Designing an antibody Fv against BEN domain-containing protein 5

The target was BEN domain-containing protein 5, with this sequence: MDKYILDNGKVHLGSGIWVDEEKWHQLQVTQGDSKYTKNLAVMIWGTDVLKNRSVTGVATKKKKDAVPKPPLSPHKLSIVRECLYDRIAQETVDETEIAQRLSKVNKYICEKIMDINKSCKNEERREAKYNLQ

The starting Fv, numbered sequentially along each chain, was: VH: QVQLVQSGAEVKKPGASVKVSCKAFGYTFTRYYIHWVRQAPGQGLEWVGWIHPNNGRTNYAQKFQGRVTMTRDTSISTAYMELSRLRSDDTAVYYCARTLTPYFGANIWGQGTMVTVSS VL: DIQMTQSPSSVSASVGDRVTIACRASESVSSYLNWYQQRPGKAPQLLIYAAKLLRSGVPSRFSGSGSGTDFTLTINSLQPEDFATYYCQQNSNSLSTFGGGTKLEIK

Co-folded model of the target and the binder:
Amino acid sequence: MDKYILDNGKVHLGSGIWVDEEKWHQLQVTQGDSKYTKNLAVMIWGTDVLKNRSVTGVATKKKKDAVPKPPLSPHKLSIVRECLYDRIAQETVDETEIAQRLSKVNKYICEKIMDINKSCKNEERREAKYNLQ
Amino acid sequence: QVQLVQSGAEVKKPGASVKVSCKAFGYTFTRYYIHWVRQAPGQGLEWVGWIHPNNGRTNYAQKFQGRVTMTRDTSISTAYMELSRLRSDDTAVYYCARTLTPYFGANIWGQGTMVTVSS
Amino acid sequence: DIQMTQSPSSVSASVGDRVTIACRASESVSSYLNWYQQRPGKAPQLLIYAAKLLRSGVPSRFSGSGSGTDFTLTINSLQPEDFATYYCQQNSNSLSTFGGGTKLEIK
């Protein structure tokens, strides 16, 4: 299946992964690797899945006894990396720049997961306060 | 260095054919589509078509269907465009250019090959 | 084939001016729209991809906007090196079409 084909209101990202055409259009005009990667991750997994996962599945050193969250699908991670590669390769042919920019994909997704969890925590506190009234 | 290097200028008579070559350097030839784009003197750019070097699949602009053939030789990282039944309005500079997919912009262009068709 | 109508066909401007070039598609091309700059005697060079995004090394005075059928290229504070011909290109359906070009000349 051709990558980036438009079909029936969807865009193919490779290996059977399809995303909404309107969201894909909005993504294409997004500036910066970080925002692009974070928005793409939300399009592929959704916030509910992301908040319950870790990028690698490795427990943090702060929680020795913590059960690690399940990792994100390596297949879908590779799609995110390939899409970011494709976008960077339109901008530059410098392989050092490409490699450097790609090296940050996991960092960006991790930051997005943390932001989602922070937002959910704040909403829980607000709801708790409201319900006590 | 990533580049595309094209064959030299050609002078042809009406009714003949021309075959222009485009050799790729500094990247994996089979990963990128090769497009052909022409420009008549003093005129704009006109897309001719593309070839995918890995599988040889092609897509041509309707205007050139039946007159153009795009091929490649992966052993020497070279793409070719052959245009048959030449006419004077085929006089143009012919460029090759690469894209990662047909849906992306061309980030590397060859230097162009002047093809002159005159009696 | 999708037709691309580019306007104006030429524009005269002075260094420091703001210039806007329009490109209209005969049907929606989503964000699959590129802008190229071509200097006389040279191959075109990709300037903007995905309607809006600058290639590395392109000055920030260049900007692109639009989606669907209507697109613009804007050059703020025109510089001497910006006098060239500009082309839009759509590639939304595995085919490609260029606009007719806009020649930007020094006034």

All structures and effects on binding described here were inferred by computation, not measured.

The first design carried heavy-chain F104W, in CDR-H3, and ranked about the same as the starting Fv. Phenylalanine had rested against target Y4, D86 and Q90. Tryptophan kept D86 and Q90 but traded Y4 for target Q28 and R87, while contacts elsewhere came and went. The site seemed to accept a larger aromatic ring without rewarding it. The starting Fv remained the template, the best design so far and the base for the next mutation.

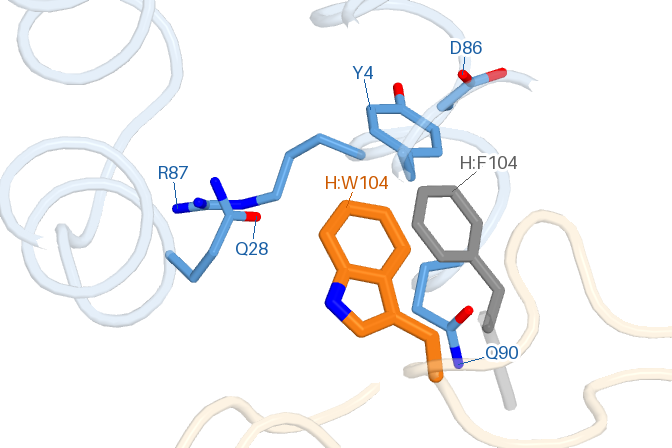
Heavy-chain F104W, with the old side chain in gray, the new one in orange, and target Y4, Q28, D86, R87 and Q90 in blue. The close-ups each come from a single predicted structure, whose polar contacts are dashed; the text follows the consensus of the predictions, so the two can differ.

With light-chain Y49W, a framework mutation, computed binding went down sharply. The tyrosine had lain against target Q90 and E91 and hydrogen-bonded to E91. The mutant could not be placed reliably on the target, so its contacts were unknown. Plausibly, the bulkier tryptophan fitted poorly and could not stand in for the tyrosine hydroxyl.

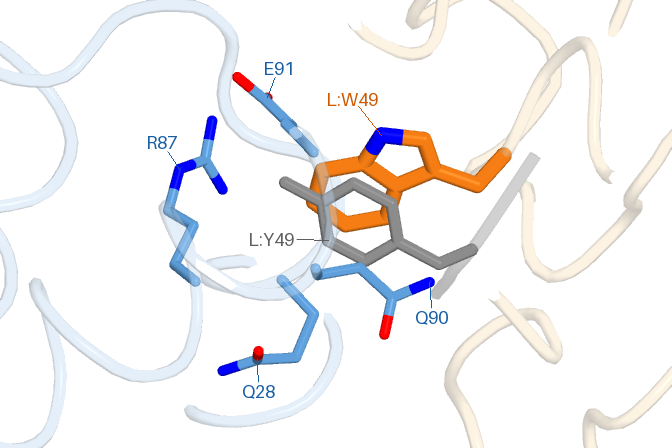
Light-chain Y49W with target Q28, R87, Q90 and E91.

Heavy-chain L100R, in CDR-H3, was expected to help. Leucine had packed against target Y85 and D86, whereas arginine stayed against D86 and formed salt bridges to both E82 and D86. A long, positive side chain probably suited this acidic face of the helix better than a hydrophobic one, even though heavy-chain R31 gave up its own bridge to target D86. This design became the template.

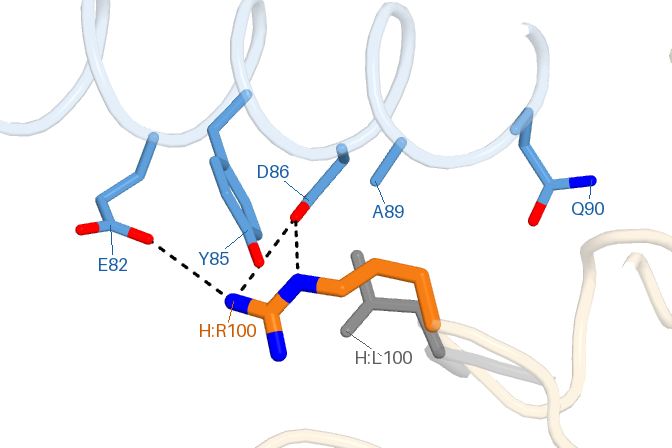
Heavy-chain L100R with target E82, Y85, D86, A89 and Q90.

Further along CDR-H3, heavy-chain N107Y ranked far worse. Asparagine had made a hydrogen bond to the backbone of target A89. With tyrosine, no trustworthy model of the complex emerged. A large ring may have been hard to fit where a short amide had approached the target's main chain, but there were no new contacts to check that against.

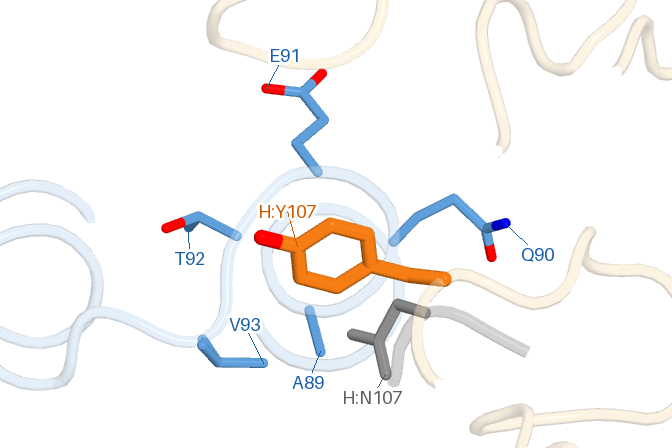
Heavy-chain N107Y with target A89, Q90, E91, T92 and V93.

Heavy-chain A106L, also in CDR-H3, sent computed binding up by a large margin. Neither alanine nor leucine made lasting contact with the target. Next door, heavy-chain N107 gained packing against target Q90, while heavy-chain Y32 lost its hydrogen bond to target Y85. These small shifts did not explain so large a gain. Leucine may have filled space within the antibody and steadied the loop. The mutation joined L100R in the template.

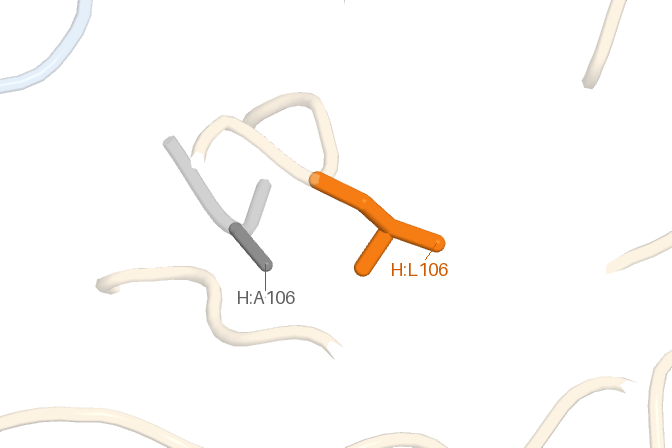
Heavy-chain A106L, with no target residue near enough to be drawn.

The design with heavy-chain N107V ranked worse than this new template. Valine preserved the packing against target Q90, but its nonpolar side chain could not reproduce asparagine's hydrogen bond to the target A89 backbone. Heavy-chain V2 also lost contact with target V93. Either loss could have contributed in this template, and asparagine stayed.

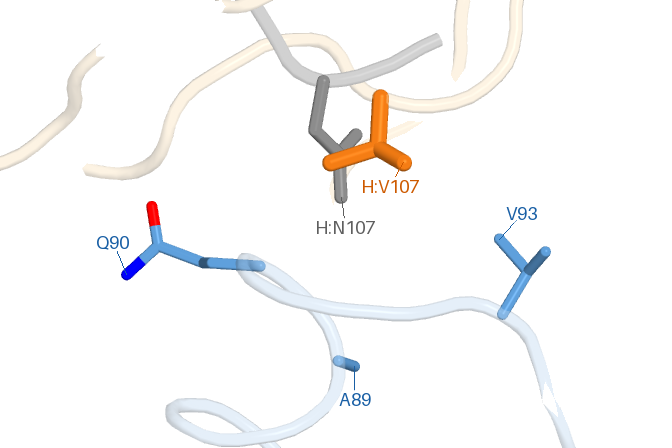
Heavy-chain N107V with target A89, Q90 and V93.

At the end of CDR-H3, heavy-chain I108T was expected to hurt. Isoleucine had packed against V93, in a target loop, and the smaller, more polar threonine only grazed it. A hydrogen bond gained between light-chain R55 and the target E91 backbone apparently did not compensate. The likely lesson was that target V93 favored a hydrophobic partner long enough to reach it.

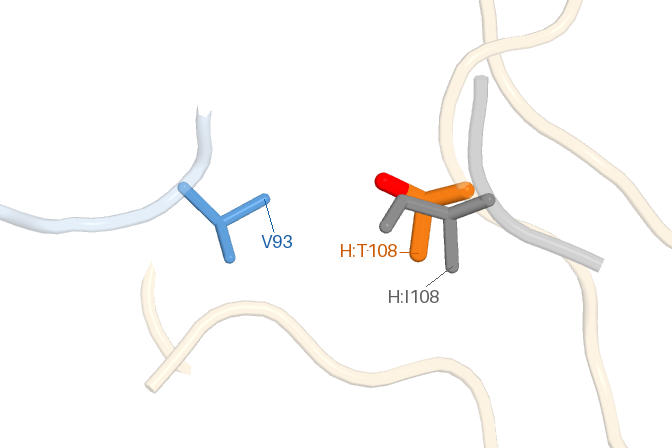
Heavy-chain I108T with target V93.

Heavy-chain N55Q, in CDR-H2, left computed binding essentially unchanged. Asparagine had only brushed target D2, and glutamine did no more. Lengthening the amide side chain created no firm interaction at this edge of the interface, and the mutation was not carried forward.

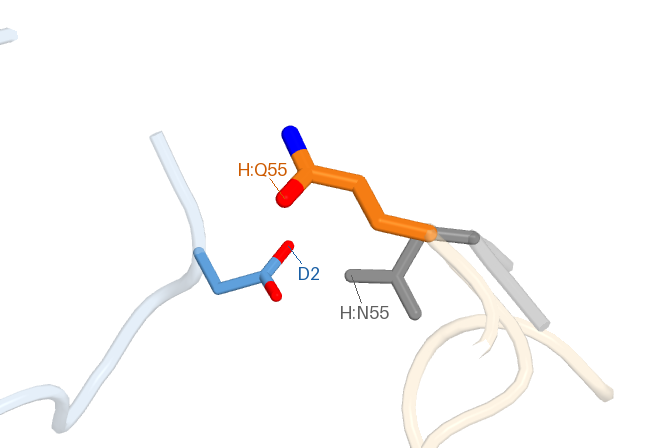
Heavy-chain N55Q with target D2.

With heavy-chain F104L, computed binding went down. In this template, phenylalanine lay against target D86 and Q90, while leucine reached only Q90. Since tryptophan had kept both contacts and had been tolerated, a broad aromatic face seemed useful for spanning these residues, which sat about a turn apart on the target helix.

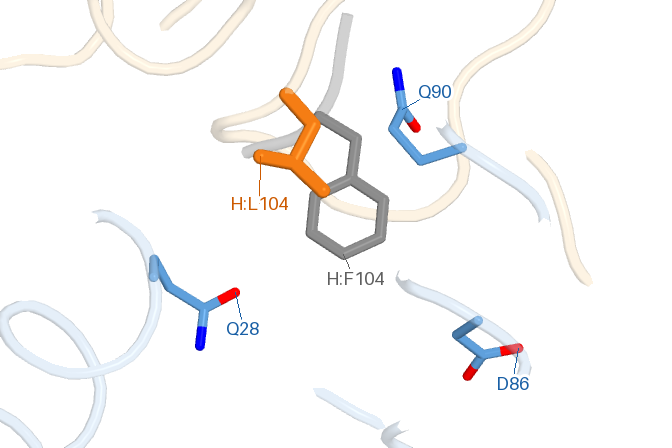
Heavy-chain F104L with target Q28, D86 and Q90.

Light-chain S56Y, in CDR-L2, ranked much worse. Serine had made a backbone-to-backbone hydrogen bond with target E91 and also hydrogen-bonded to target E97. Tyrosine merely leaned on E91, and the antibody shifted on the target. Heavy-chain R31 and R100 gained salt bridges to target E82, but heavy-chain G105 and N107 lost their hydrogen bonds to target Q90 and A89. The large ring appeared to disrupt a close polar fit, with effects reaching into the other antibody chain.

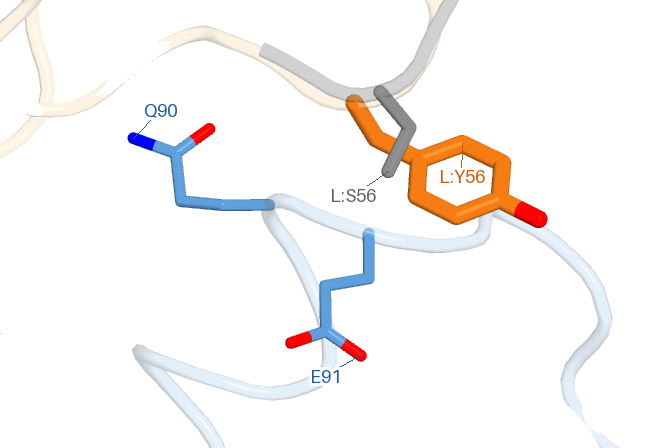
Light-chain S56Y with target Q90 and E91, the old binder overlaid on the new pose.

Back in CDR-H3, heavy-chain T101G ranked better. Threonine had packed against target Y4, and glycine had no persistent contact of its own. Elsewhere, heavy-chain Y103 gained packing against target V11, and heavy-chain R31 against target Y85, though R31 also came near the similarly positive target K3. Glycine allows backbone shapes that other residues resist, so it may have let the loop settle more comfortably. The template now held heavy-chain L100R/T101G/A106L.

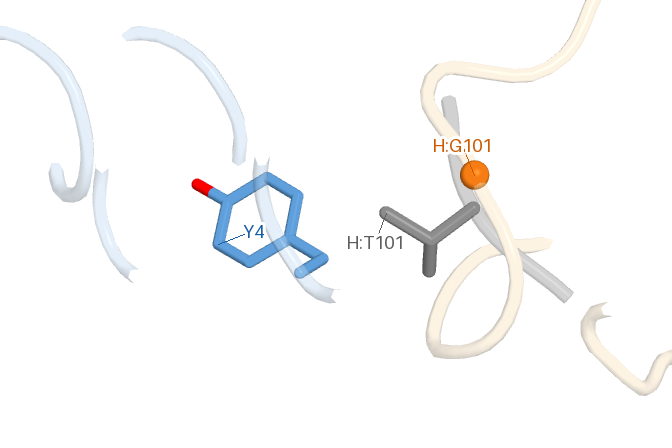
Heavy-chain T101G with target Y4.

Light-chain A50Y, in CDR-L2, was expected to hurt considerably. Alanine had scarcely reached target Q28 and V29. Tyrosine hydrogen-bonded to target H25 and packed against H25 and Q28, and hydrogen bonds appeared elsewhere to target D2 and E21. However, heavy-chain G105 and N107 lost their bonds to target Q90 and A89. The added bulk seemed to buy local contacts at the cost of unseating CDR-H3.

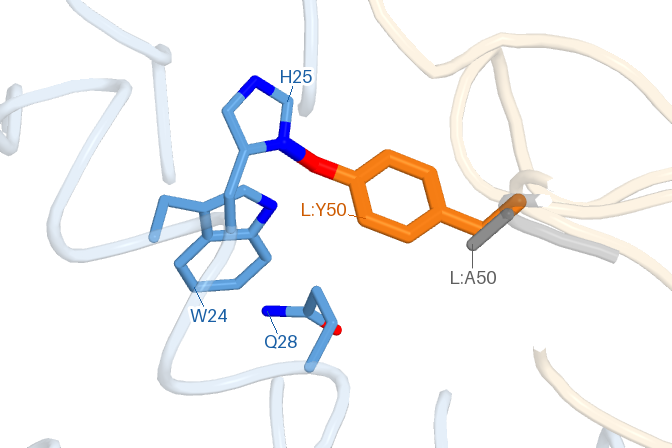
Light-chain A50Y with target W24, H25 and Q28, the old binder overlaid on the new pose.

Heavy-chain N107V, now on the template containing G101, ranked about level with it. As before, valine kept the packing against target Q90 and gave up the bond to the A89 backbone, and heavy-chain V2 left target V93. Heavy-chain R31 also moved away from target K3 and Y85. Relief of repulsion from K3 might have offset the losses, but the contacts did not settle this. The cost of valine evidently depended on its surroundings, and the template kept asparagine.

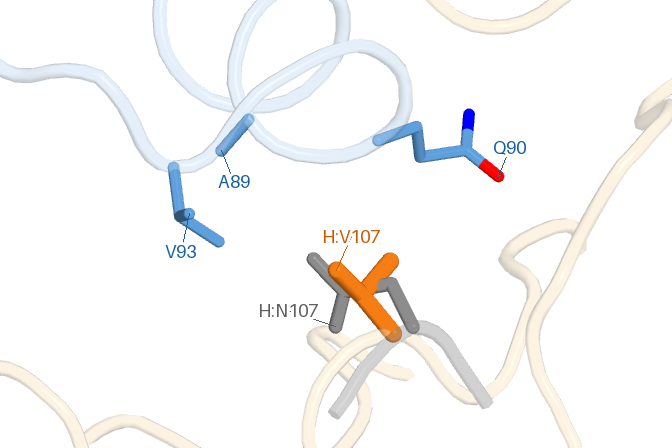
Heavy-chain N107V alongside target A89, Q90 and V93.

When heavy-chain G105T was introduced in CDR-H3, computed binding went down steeply. The glycine backbone had hydrogen-bonded to target Q90, whereas threonine held no stable contact. Light-chain S56 also lost its backbone bond to target E91, and light-chain K52 its packing against target V29. A branched side chain probably either crowded the site or disfavored the loop shape that presented the backbone to Q90.

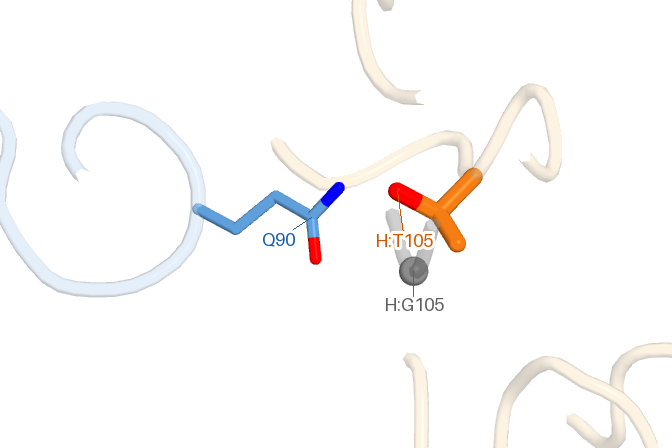
Heavy-chain G105T with target Q90.

Heavy-chain F104L, made on the current template, ranked worse here too. Phenylalanine had been touching target Y4, D86 and Q90, and leucine retained only Q90. Neighboring heavy-chain Y103 also lost its contact with target V11. The same result in different templates strengthened the inference that this position needed the reach of an aromatic ring, beyond simple hydrophobicity.

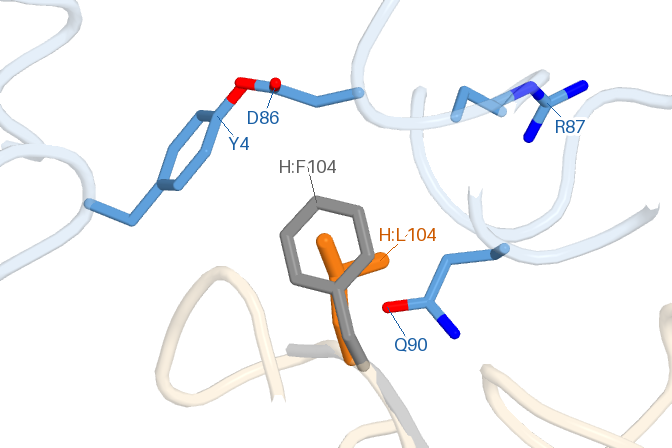
Heavy-chain F104L with target Y4, D86, R87 and Q90.

Heavy-chain R100H was expected to hurt badly. Arginine had packed against target Y4 and D86 and formed a salt bridge with D86, despite lying near the positive target K3. Histidine hydrogen-bonded to the D86 backbone and packed against target D86, A89 and Q90, but the salt bridge was gone, and contacts gained elsewhere did not make up the difference. Histidine is shorter and mostly neutral. Together with the earlier comparison to leucine, this suggested that arginine's charge and reach were what counted.

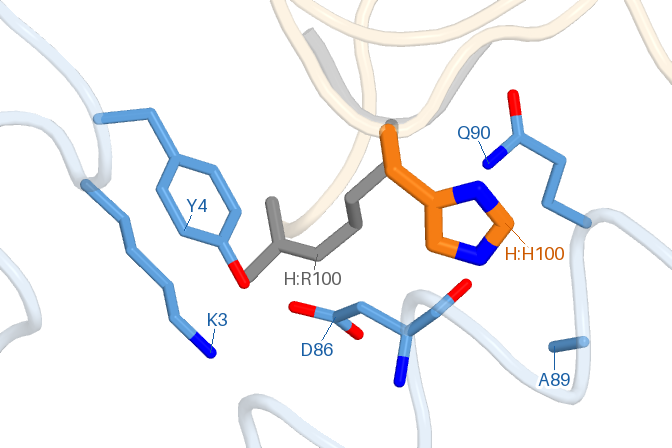
Heavy-chain R100H with target K3, Y4, D86, A89 and Q90.

The best design overall was heavy-chain L100R/T101G/A106L, with every retained mutation in CDR-H3. It ranked far better than the starting Fv, and its interface was predicted with confidence.

Its sequence was: VH: QVQLVQSGAEVKKPGASVKVSCKAFGYTFTRYYIHWVRQAPGQGLEWVGWIHPNNGRTNYAQKFQGRVTMTRDTSISTAYMELSRLRSDDTAVYYCARTRGPYFGLNIWGQGTMVTVSS VL: DIQMTQSPSSVSASVGDRVTIACRASESVSSYLNWYQQRPGKAPQLLIYAAKLLRSGVPSRFSGSGSGTDFTLTINSLQPEDFATYYCQQNSNSLSTFGGGTKLEIK

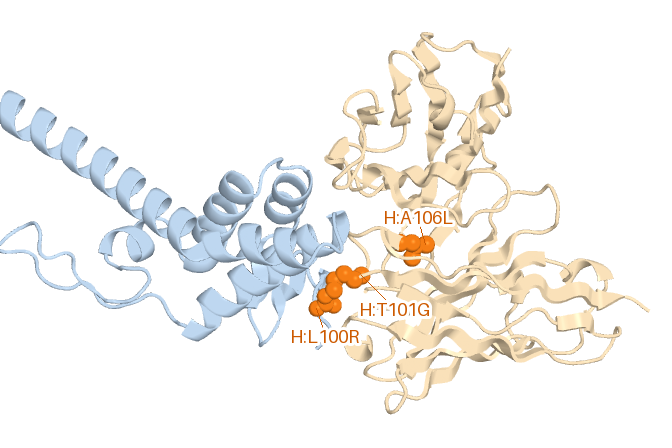
The whole final complex, with the target in pale blue, the binder in pale orange and the side chains that differ from the start as orange spheres.

Against this target, the predictions favored a binder fitted closely to the stretch from Y85 to V93, with CDR-H3 also covering target Y4. On the heavy chain, that meant arginine at 100 to pair with target D86, an aromatic ring at 104 to span target D86 and Q90, glycine at 105 for the backbone bond to Q90, and hydrophobic isoleucine at 108 against target V93. Asparagine was the safest choice at heavy-chain 107, although valine matched it in one template. Heavy-chain G101 and L106 were favored without steady target contacts, perhaps because they shaped the loop.

On the light chain, the predictions favored Y49 against target Q90 and E91, a small residue at 50, and small, polar S56 bonding to target E91 and E97. The changes to avoid were larger rings at light-chain 49, 50 and 56 or heavy-chain 107, and, on the heavy chain, threonine at 105 or 108, loss of the ring at 104 and loss of the charge at 100. Designs that broke the hydrogen bond from heavy-chain G105 to target Q90 all ranked far worse, whatever contacts they gained.